# Mutating a minibinder against a putative PilT N-terminal domain

A glutamate on a loop, next to a nonpolar patch of helix, marks this site on the target, a putative bacterial PilT protein N-terminal domain. Facing it is a helical minibinder of 85 residues.

Target sequence: MKVVIDTSALIAVVLGEEHRDRIIRQTEGADLIAPETLHWEVGNAFSAMFTRDRLGLDAAVEALRRYDEIPIQWVEVALDDALRVSDRHDLYAYDAYMLVAARRHQAPLLTLDEGLKEAARESDIDLLEV

Starting binder: NEDVEELNAKIEAAKKEIKALAKELGYTDKEIEEFLSDFERRAQKGIAAYLENGMTEALFEAAQQTGERAQHRALARIRKKARKR

Predicted starting complex, target first:
Amino acid sequence: MKVVIDTSALIAVVLGEEHRDRIIRQTEGADLIAPETLHWEVGNAFSAMFTRDRLGLDAAVEALRRYDEIPIQWVEVALDDALRVSDRHDLYAYDAYMLVAARRHQAPLLTLDEGLKEAARESDIDLLEV
Amino acid sequence: NEDVEELNAKIEAAKKEIKALAKELGYTDKEIEEFLSDFERRAQKGIAAYLENGMTEALFEAAQQTGERAQHRALARIRKKARKR
């Protein structure tokens, strides 16, 4: 079973937050997939947390080490598919990449982001509940 | 709480931008209120999730992204509808 995972879910796991155990249970035995843009989004998120003093440097480095250990299969997203989805649903391209990846691989989306959940529902993409 | 104040400040800044674009393109006050109401409903879902689920870093980041997505959607819809008028 393949599951598309986004930045919010990965942050919860690598920081050991409240949703971590539910995310791990819901993804047990699954293949985690994502567009390569996820890698940059995770980096930006931790950089922002560190710069804003929400996370100490040692904790940020350790979280990134945990992130690097998560086996994520990087999938390609055709740009024309992403543009069509973005135009049809008035989405950022990033949202469109996630939805295109989920549709192409017949995979549910796992996210804590309410905006992305709403976009998935509007596009008939299944959500993995946590 | 400082985190909620930060999220709300971003929402208010987004509302000002949405209102400014809609006024520039000649929308009525009623149409502008509809754009702002839809934006705020969508953005507030992120803050509610943050507050209801332990105010974690993951949910704070998700709430910011939800707000940015809602803003992008509102501005895109305003421009698309103006082109069809």
């Amino acid at each position: 079973m393949k599951v598309v995972i986004d930045t919010s879910a990965l942050i919860a796991v690598v920081l050991g937050e409240e949703h971590r155990d539910r995310i791990i249970r819901q993804t047990e035995g699954a293949d985690l997939i994502a567009p390569e843009t996820l890698h940059w989004e995770v980096g930006n998120a931790f950089s922002a947390m560190f710069t804003r003093d929400r996370l100490g440097l040692d904790a940020a480095v350790e979280a990134l080490r945990r992130y690097d250990e998560i086996p994520i299969q990087w999938v390609e997203v055709a740009l024309d598919d992403a543009l069509r989805v973005s135009d049809r649903h008035d989405l950022y391209a990033y949202d469109a990449y996630m939805l295109v990846a989920a549709r192409r691989h017949q995979a549910p989306l796992l996210t804590l982001d309410e905006g992305l959940k709403e976009a998935a529902r509007e596009s008939d993409i299944d959500l993995l509940e946590v | 709480n400082e985190d909620v104040e930060e999220l709300n400040a971003k929402i208010e800044a987004a509302k000002k931008e949405i209102k400014a674009l809609a006024k520039e393109l000649g929308y009525t006050d009623k149409e502008i209120e509809e754009f702002l109401s839809d934006f705020e409903r969508r953005a507030q879902k992120g803050i509610a999730a943050y507050l209801e689920n332990g105010m974690t870093e993951a949910l704070f980041e998700a709430a910011q992204q939800t707000g940015e997505r809602a803003q992008h959607r509102a501005l895109a819809r305003i421009r698309k509808k103006a082109r069809k008028r």

All structures and outcomes here come from computation, and none has been measured. The binder's third helix runs along the site, from the target's Glu17 and Ile11 toward its Asp87 and Asp90, while the second helix faces target Glu114, Glu118 and Glu122. Every mutation is in the binder, and each mutant is compared with its parent, the best design so far.

## Glu57 to Arg

What happens when Glu57, at the start of the third helix, becomes Arg?

Prediction: The mutation is computed to be unfavorable. Both side chains lie against target Leu15 and Met49, but Arg exchanges the salt bridge with target Arg54 for one with target Glu17. Binder Glu2 pairs with Arg54 instead. The position probably suits an acid, given that positive neighbor.

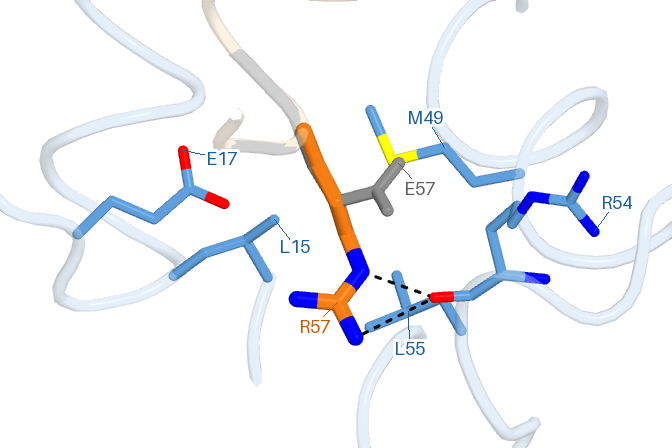
Glu57 to Arg near target Leu15, Glu17, Met49 and Arg54, with the old side chain gray, the new one orange and target residues blue. The close-ups each come from a single predicted structure, whose polar contacts are dashed; the text follows the consensus of the predictions, so the two can differ.

## Glu57 to Asn, Ala58 to Met

How does the binder fare with Glu57 to Asn and Ala58 to Met?

Prediction: A large loss is predicted, and the mutant cannot be placed reliably on the target. Asn lacks the charge that pairs with target Arg54, while Met adds bulk where Ala58 rests on target Ile11 and Ala12. Either could be responsible.

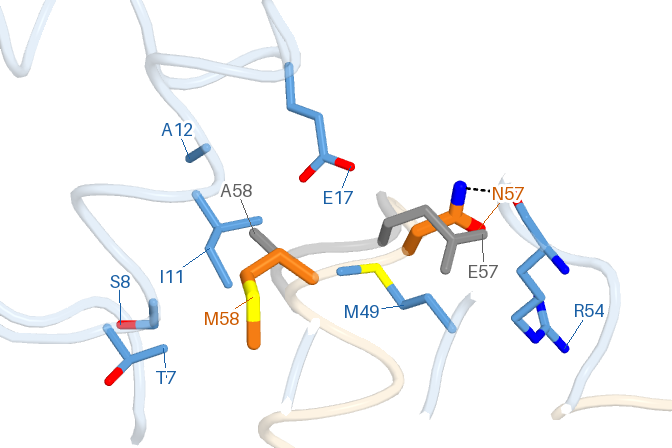
Glu57 to Asn and Ala58 to Met, with target Ile11, Ala12, Glu17 and Arg54.

## Lys45 to Tyr, Gln65 to Met

What follows from Lys45 to Tyr in the second helix and Gln65 to Met in the third?

Prediction: The pair is expected to reduce affinity greatly. Tyr keeps the contact with target Glu114 but cannot replace the lysine's salt bridge to Glu118. Met reaches target Tyr92, whereas Gln only grazes Asp113. Contacts with target His19 and Leu112 also disappear, so the lost charge may be only part of the cause.

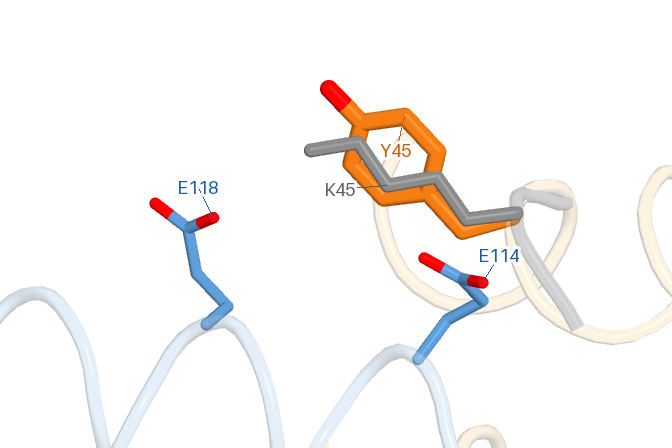
Lys45 to Tyr beside target Glu114 and Glu118.

## Leu59 to Glu

What does Leu59 to Glu do near the start of the third helix?

Prediction: This is computed to be unfavorable. Glu still touches target Leu112 and adds a hydrogen bond to target His19. The cost of putting a charge against a nonpolar side chain may outweigh that bond.

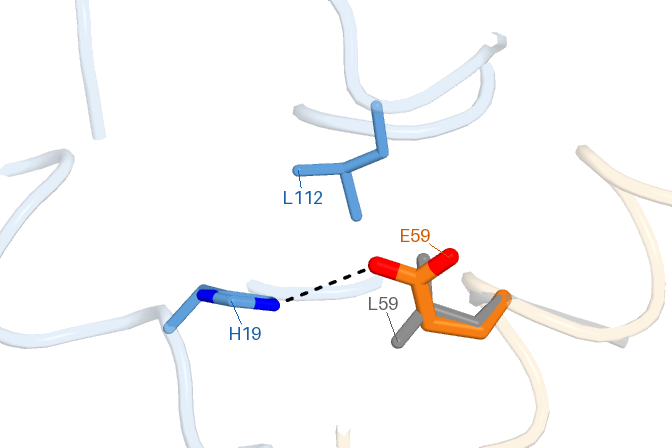
Leu59 to Glu with target His19 and Leu112.

## Arg69 to Ser

Midway along the third helix, what is the effect of Arg69 to Ser?

Prediction: The mutation is expected to enhance affinity. Arg forms salt bridges with target Asp95 and Asp113 and lies against Gly115, while Ser makes only a hydrogen bond to Asp95. The contacts alone do not explain the gain, though a short polar group may fit here with less crowding. Ser69 is carried forward.

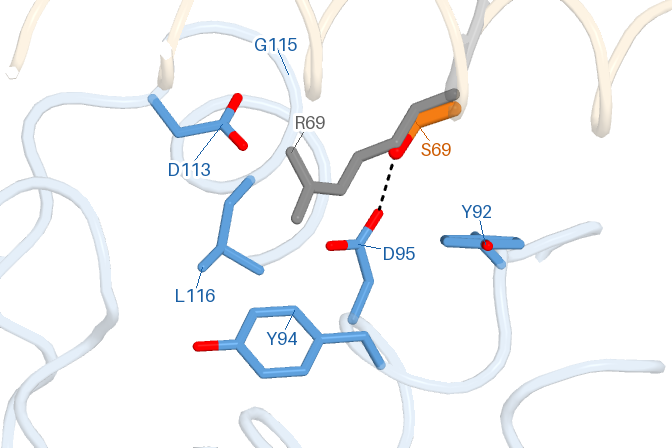
Arg69 to Ser among target Tyr92, Asp95, Asp113 and Gly115.

## Ala58 to Ile, Arg73 to Ile

What comes of changing both Ala58 and Arg73 to Ile?

Prediction: The result is a large predicted loss, with no dependable model of the complex. Branched Ile may crowd target Ile11 and Ala12 at position 58, and at position 73 it removes a positive charge beside target Asp90. The two effects cannot be separated.

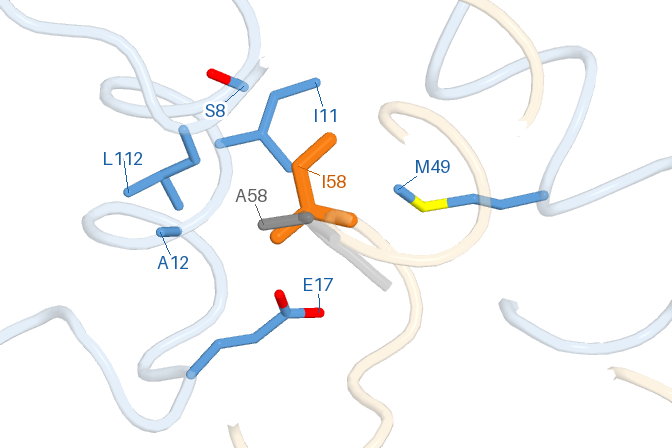
Ala58 to Ile near target Ile11, Ala12 and Glu17.

## Ala49 to Met, Glu61 to Asp

How do Ala49 to Met and Glu61 to Asp affect the design?

Prediction: Together they are computed to be strongly unfavorable, and the binding arrangement becomes uncertain. In the parent, Ala49 touches target Glu114, and Glu61 lies on target Ile11 and Ala45, close to the like charge of Glu41. Met may be too large, or Asp may keep the awkward charge while covering less surface.

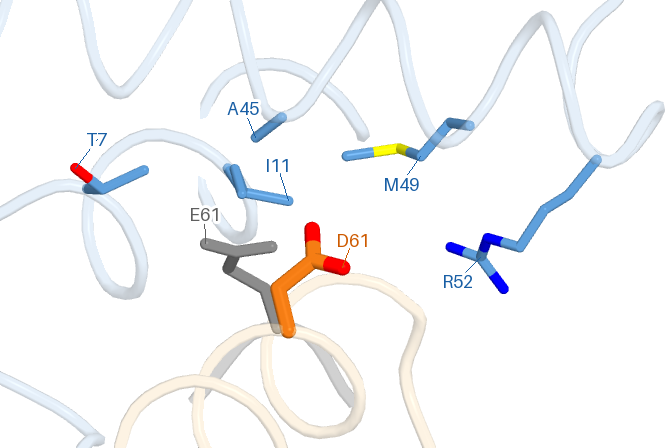
Glu61 to Asp, laid onto the parent's pose, with target Thr7, Ile11 and Ala45.

## Ala58 to Asp, His72 to Gln

What results from Ala58 to Asp combined with His72 to Gln?

Prediction: Affinity is expected to fall sharply, and no trustworthy pose emerges. Asp would bring a negative charge close to target Glu17. Gln removes the ring that rests on target Leu91 and Tyr92 and hydrogen-bonds to the Leu91 backbone. Both are plausible costs.

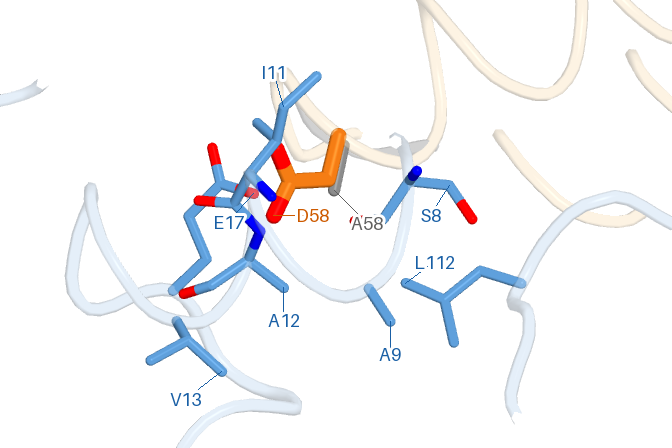
Ala58 to Asp, laid onto the parent's pose, with target Ile11, Ala12 and Glu17.

## Glu57 to Asp, Glu61 to Tyr

What if Glu57 becomes Asp and Glu61 becomes Tyr?

Prediction: This mutant is a predicted gain. Asp57 keeps the salt bridge to target Arg54 and the backbone hydrogen bond to Glu17, although it loses target Leu15 and Arg52 and sits near the charge of Glu17. Tyr61 retains contact with target Ile11 and Ala45, extends to Thr7 and Ser8, and hydrogen-bonds to Glu41.

Replacing a repulsion with a hydrogen bond is an appealing explanation, but neither mutation is tested alone. Both join Ser69 in the parent.

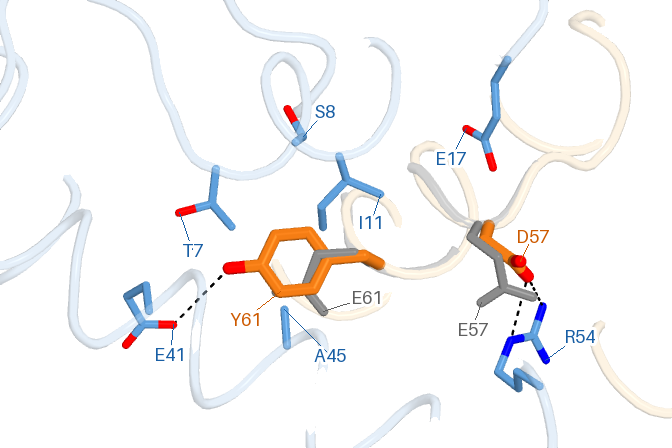
Glu57 to Asp and Glu61 to Tyr, with target Thr7, Ser8, Ile11, Glu17, Glu41 and Arg54.

## Arg41 to Gln, Ala58 to Met

How does the parent respond to Arg41 to Gln with Ala58 to Met?

Prediction: The combination is computed to be highly unfavorable. Gln gives up the second helix's Arg41 salt bridge to target Glu118. Met reaches target Ser8 and Met49, while binder Tyr61 loses target Thr7, Ser8 and Ile11. Met may be displacing the tyrosine, though the missing salt bridge could matter too.

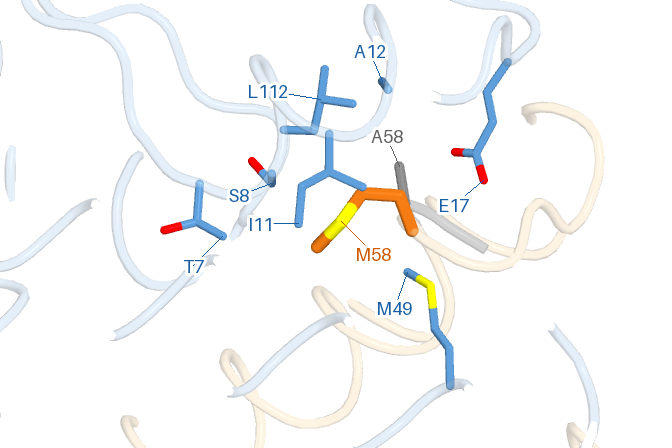
Ala58 to Met among target Ser8, Ile11, Ala12 and Met49.

## Glu6 to Gln, Ala58 to Ser

What is the outcome of Glu6 to Gln, in the first helix, with Ala58 to Ser?

Prediction: Affinity is expected to stay about the same. Gln drops the salt bridge to target Arg52. Ser preserves the alanine's contacts and adds a hydrogen bond to target Glu17, probably because it is small enough to fit. Each change may be harmless, or they may cancel. The parent is retained.

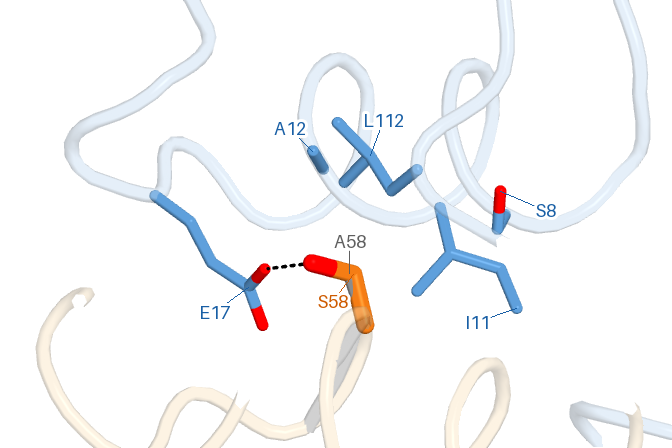
Ala58 to Ser with target Ile11, Ala12 and Glu17.

## Thr28 to Ser, Tyr61 to Asp

Where do Thr28 to Ser and Tyr61 to Asp leave the design?

Prediction: They give a predicted loss. Position 28 is in a loop and makes no lasting target contact with either residue. Asp61 touches only target Ile11, giving up the ring's wider coverage and its hydrogen bond to Glu41, which makes it the likelier cause.

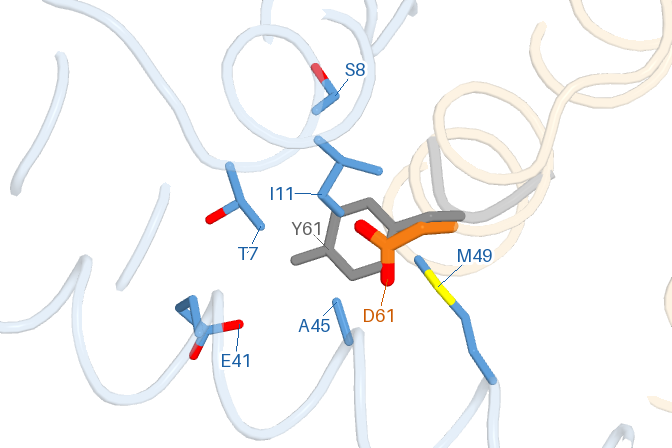
Tyr61 to Asp near target Thr7, Ser8, Ile11, Glu41 and Ala45.

## Asn53 to Ser, Lys80 to Arg

What do Asn53 to Ser and Lys80 to Arg do?

Prediction: These mutations are expected to reduce affinity. In the loop before the third helix, Asn53 rests on target His19, which Ser only brushes. At that helix's far end, Arg keeps the salt bridge to target Asp90 and the bond to the Asp87 backbone, but loses the Asp87 salt bridge. Even similar side chains may differ enough in reach to matter.

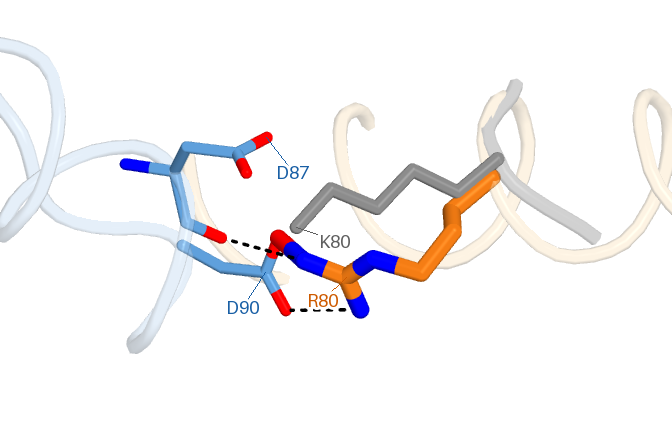
Lys80 to Arg beside target Asp87 and Asp90.

## Thr56 to Ser, Tyr61 to Asp

What happens when Thr56 to Ser accompanies Tyr61 to Asp?

Prediction: The predicted loss is large. Ser56 keeps the loop's contact and hydrogen bond with target Glu17, while Asp61 again holds only target Ile11. Losing the ring probably contributes, but the contacts do not explain why this pair fares worse than the earlier Asp61 mutant.

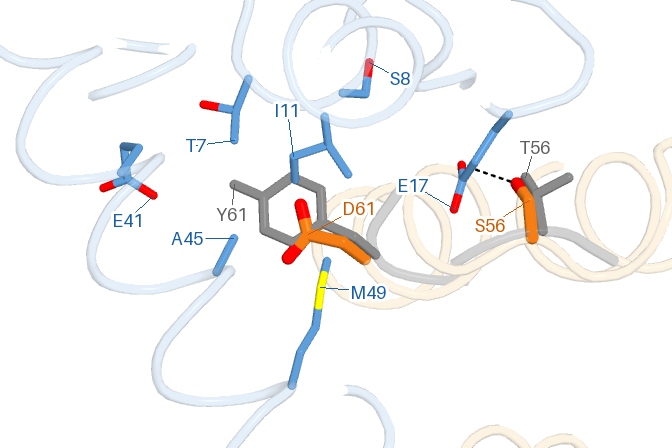
Thr56 to Ser and Tyr61 to Asp, with target Ile11, Glu17, Glu41 and Ala45.

## Ala58 to Asp

What does Ala58 to Asp do alone?

Prediction: It is computed to be strongly unfavorable. Asp gains a hydrogen bond to target His19 but loses Ile11 and the backbone bond to Glu17, whose charge it now approaches. Binder Thr56 also lets go of Glu17. Added size and repulsion together seem to disrupt the bonds around that glutamate.

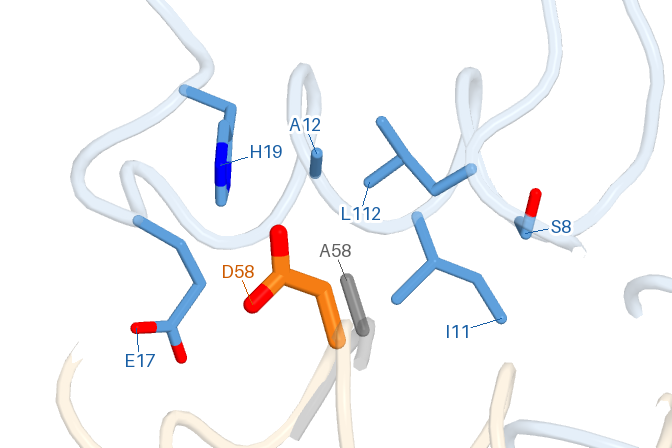
Ala58 to Asp with target Ile11, Ala12, Glu17 and His19.

## Ala58 to Glu

And how does Ala58 to Glu fare?

Prediction: It is expected to reduce affinity greatly. Glu keeps contact with target Ile11 and Ala12 but also sets its charge beside Glu17. Binder positions 56, 57 and 58 all lose their hydrogen bonds to Glu17, suggesting that a longer side chain cannot escape the conflict.

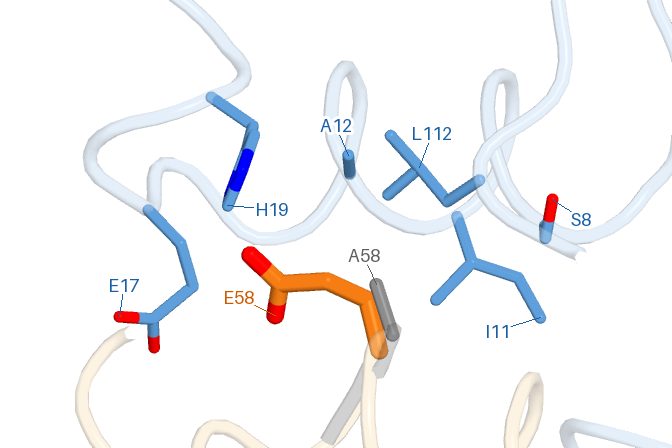
Ala58 to Glu near target Ile11, Ala12, Glu17 and Leu112.

## Leu59 to Ile

What is the effect of changing Leu59 to its isomer, Ile?

Prediction: The mutation is a predicted loss. Ile still touches target Leu112 and also reaches His19, so the contacts offer no clear explanation. Since Glu is also unfavorable here, leucine's particular shape may matter along with its nonpolar character.

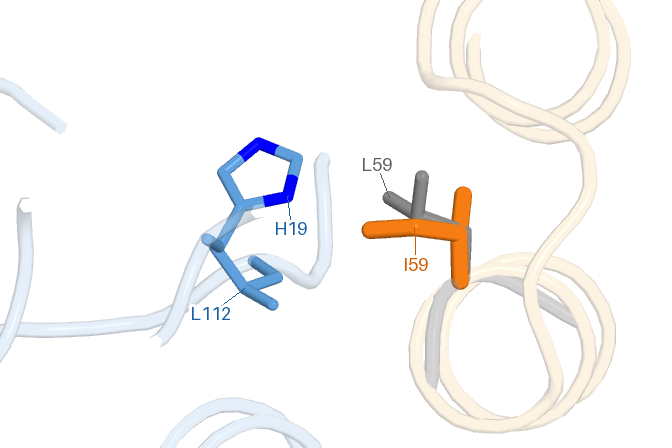
Leu59 to Ile beside target His19 and Leu112.

## Arg41 to Ser, Lys80 to Tyr

What follows from Arg41 to Ser together with Lys80 to Tyr?

Prediction: Affinity is expected to drop steeply. Neither new residue keeps a stable target contact, so the salt bridges from position 41 to target Glu118 and from position 80 to target Asp87 and Asp90 vanish. Positive charge probably suits these acidic patches, though each mutation's share is unknown.

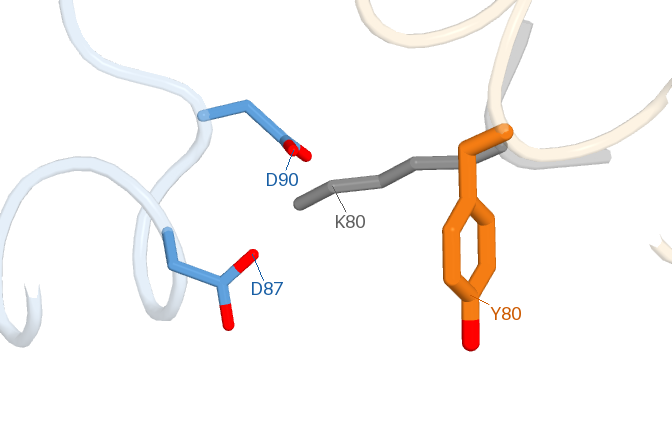
Lys80 to Tyr with target Asp87 and Asp90.

## The resulting design

The best design carries Glu57 to Asp, Glu61 to Tyr and Arg69 to Ser. It shows a large predicted gain over the starting binder, and its interface is modelled with confidence.

Final binder: NEDVEELNAKIEAAKKEIKALAKELGYTDKEIEEFLSDFERRAQKGIAAYLENGMTDALFYAAQQTGESAQHRALARIRKKARKR

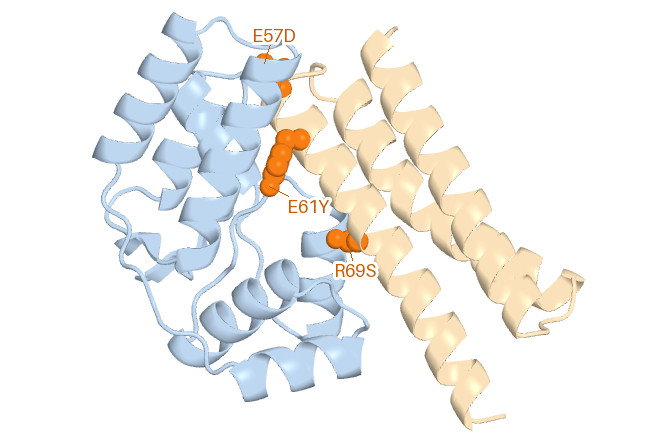
The final complex, with the target pale blue, the binder pale orange and side chains that differ from the start as orange spheres.

## What this target wants from a binder

The predictions favor a close fit at the start of the third helix, where binder residues 56 to 58 hydrogen-bond to target Glu17. They favor an acid at 57 facing target Arg54, a small uncharged residue at 58 against Ile11 and Ala12, and Leu at 59 against Leu112. Tyr at 61, favored together with Asp57, covers target Ile11 and bonds to Glu41. At 69, Ser is preferred to Arg beside target Asp95.

Paired mutants give less direct support for keeping binder Arg41 and Lys45 opposite target Glu118, and Lys80 opposite Asp87 and Asp90. The predictions argue against acids at 58, and probably against bulk there, Asp at 61 and removing those positive charges. Extra contacts alone are a poor guide, since several mutants add them and still lose predicted affinity.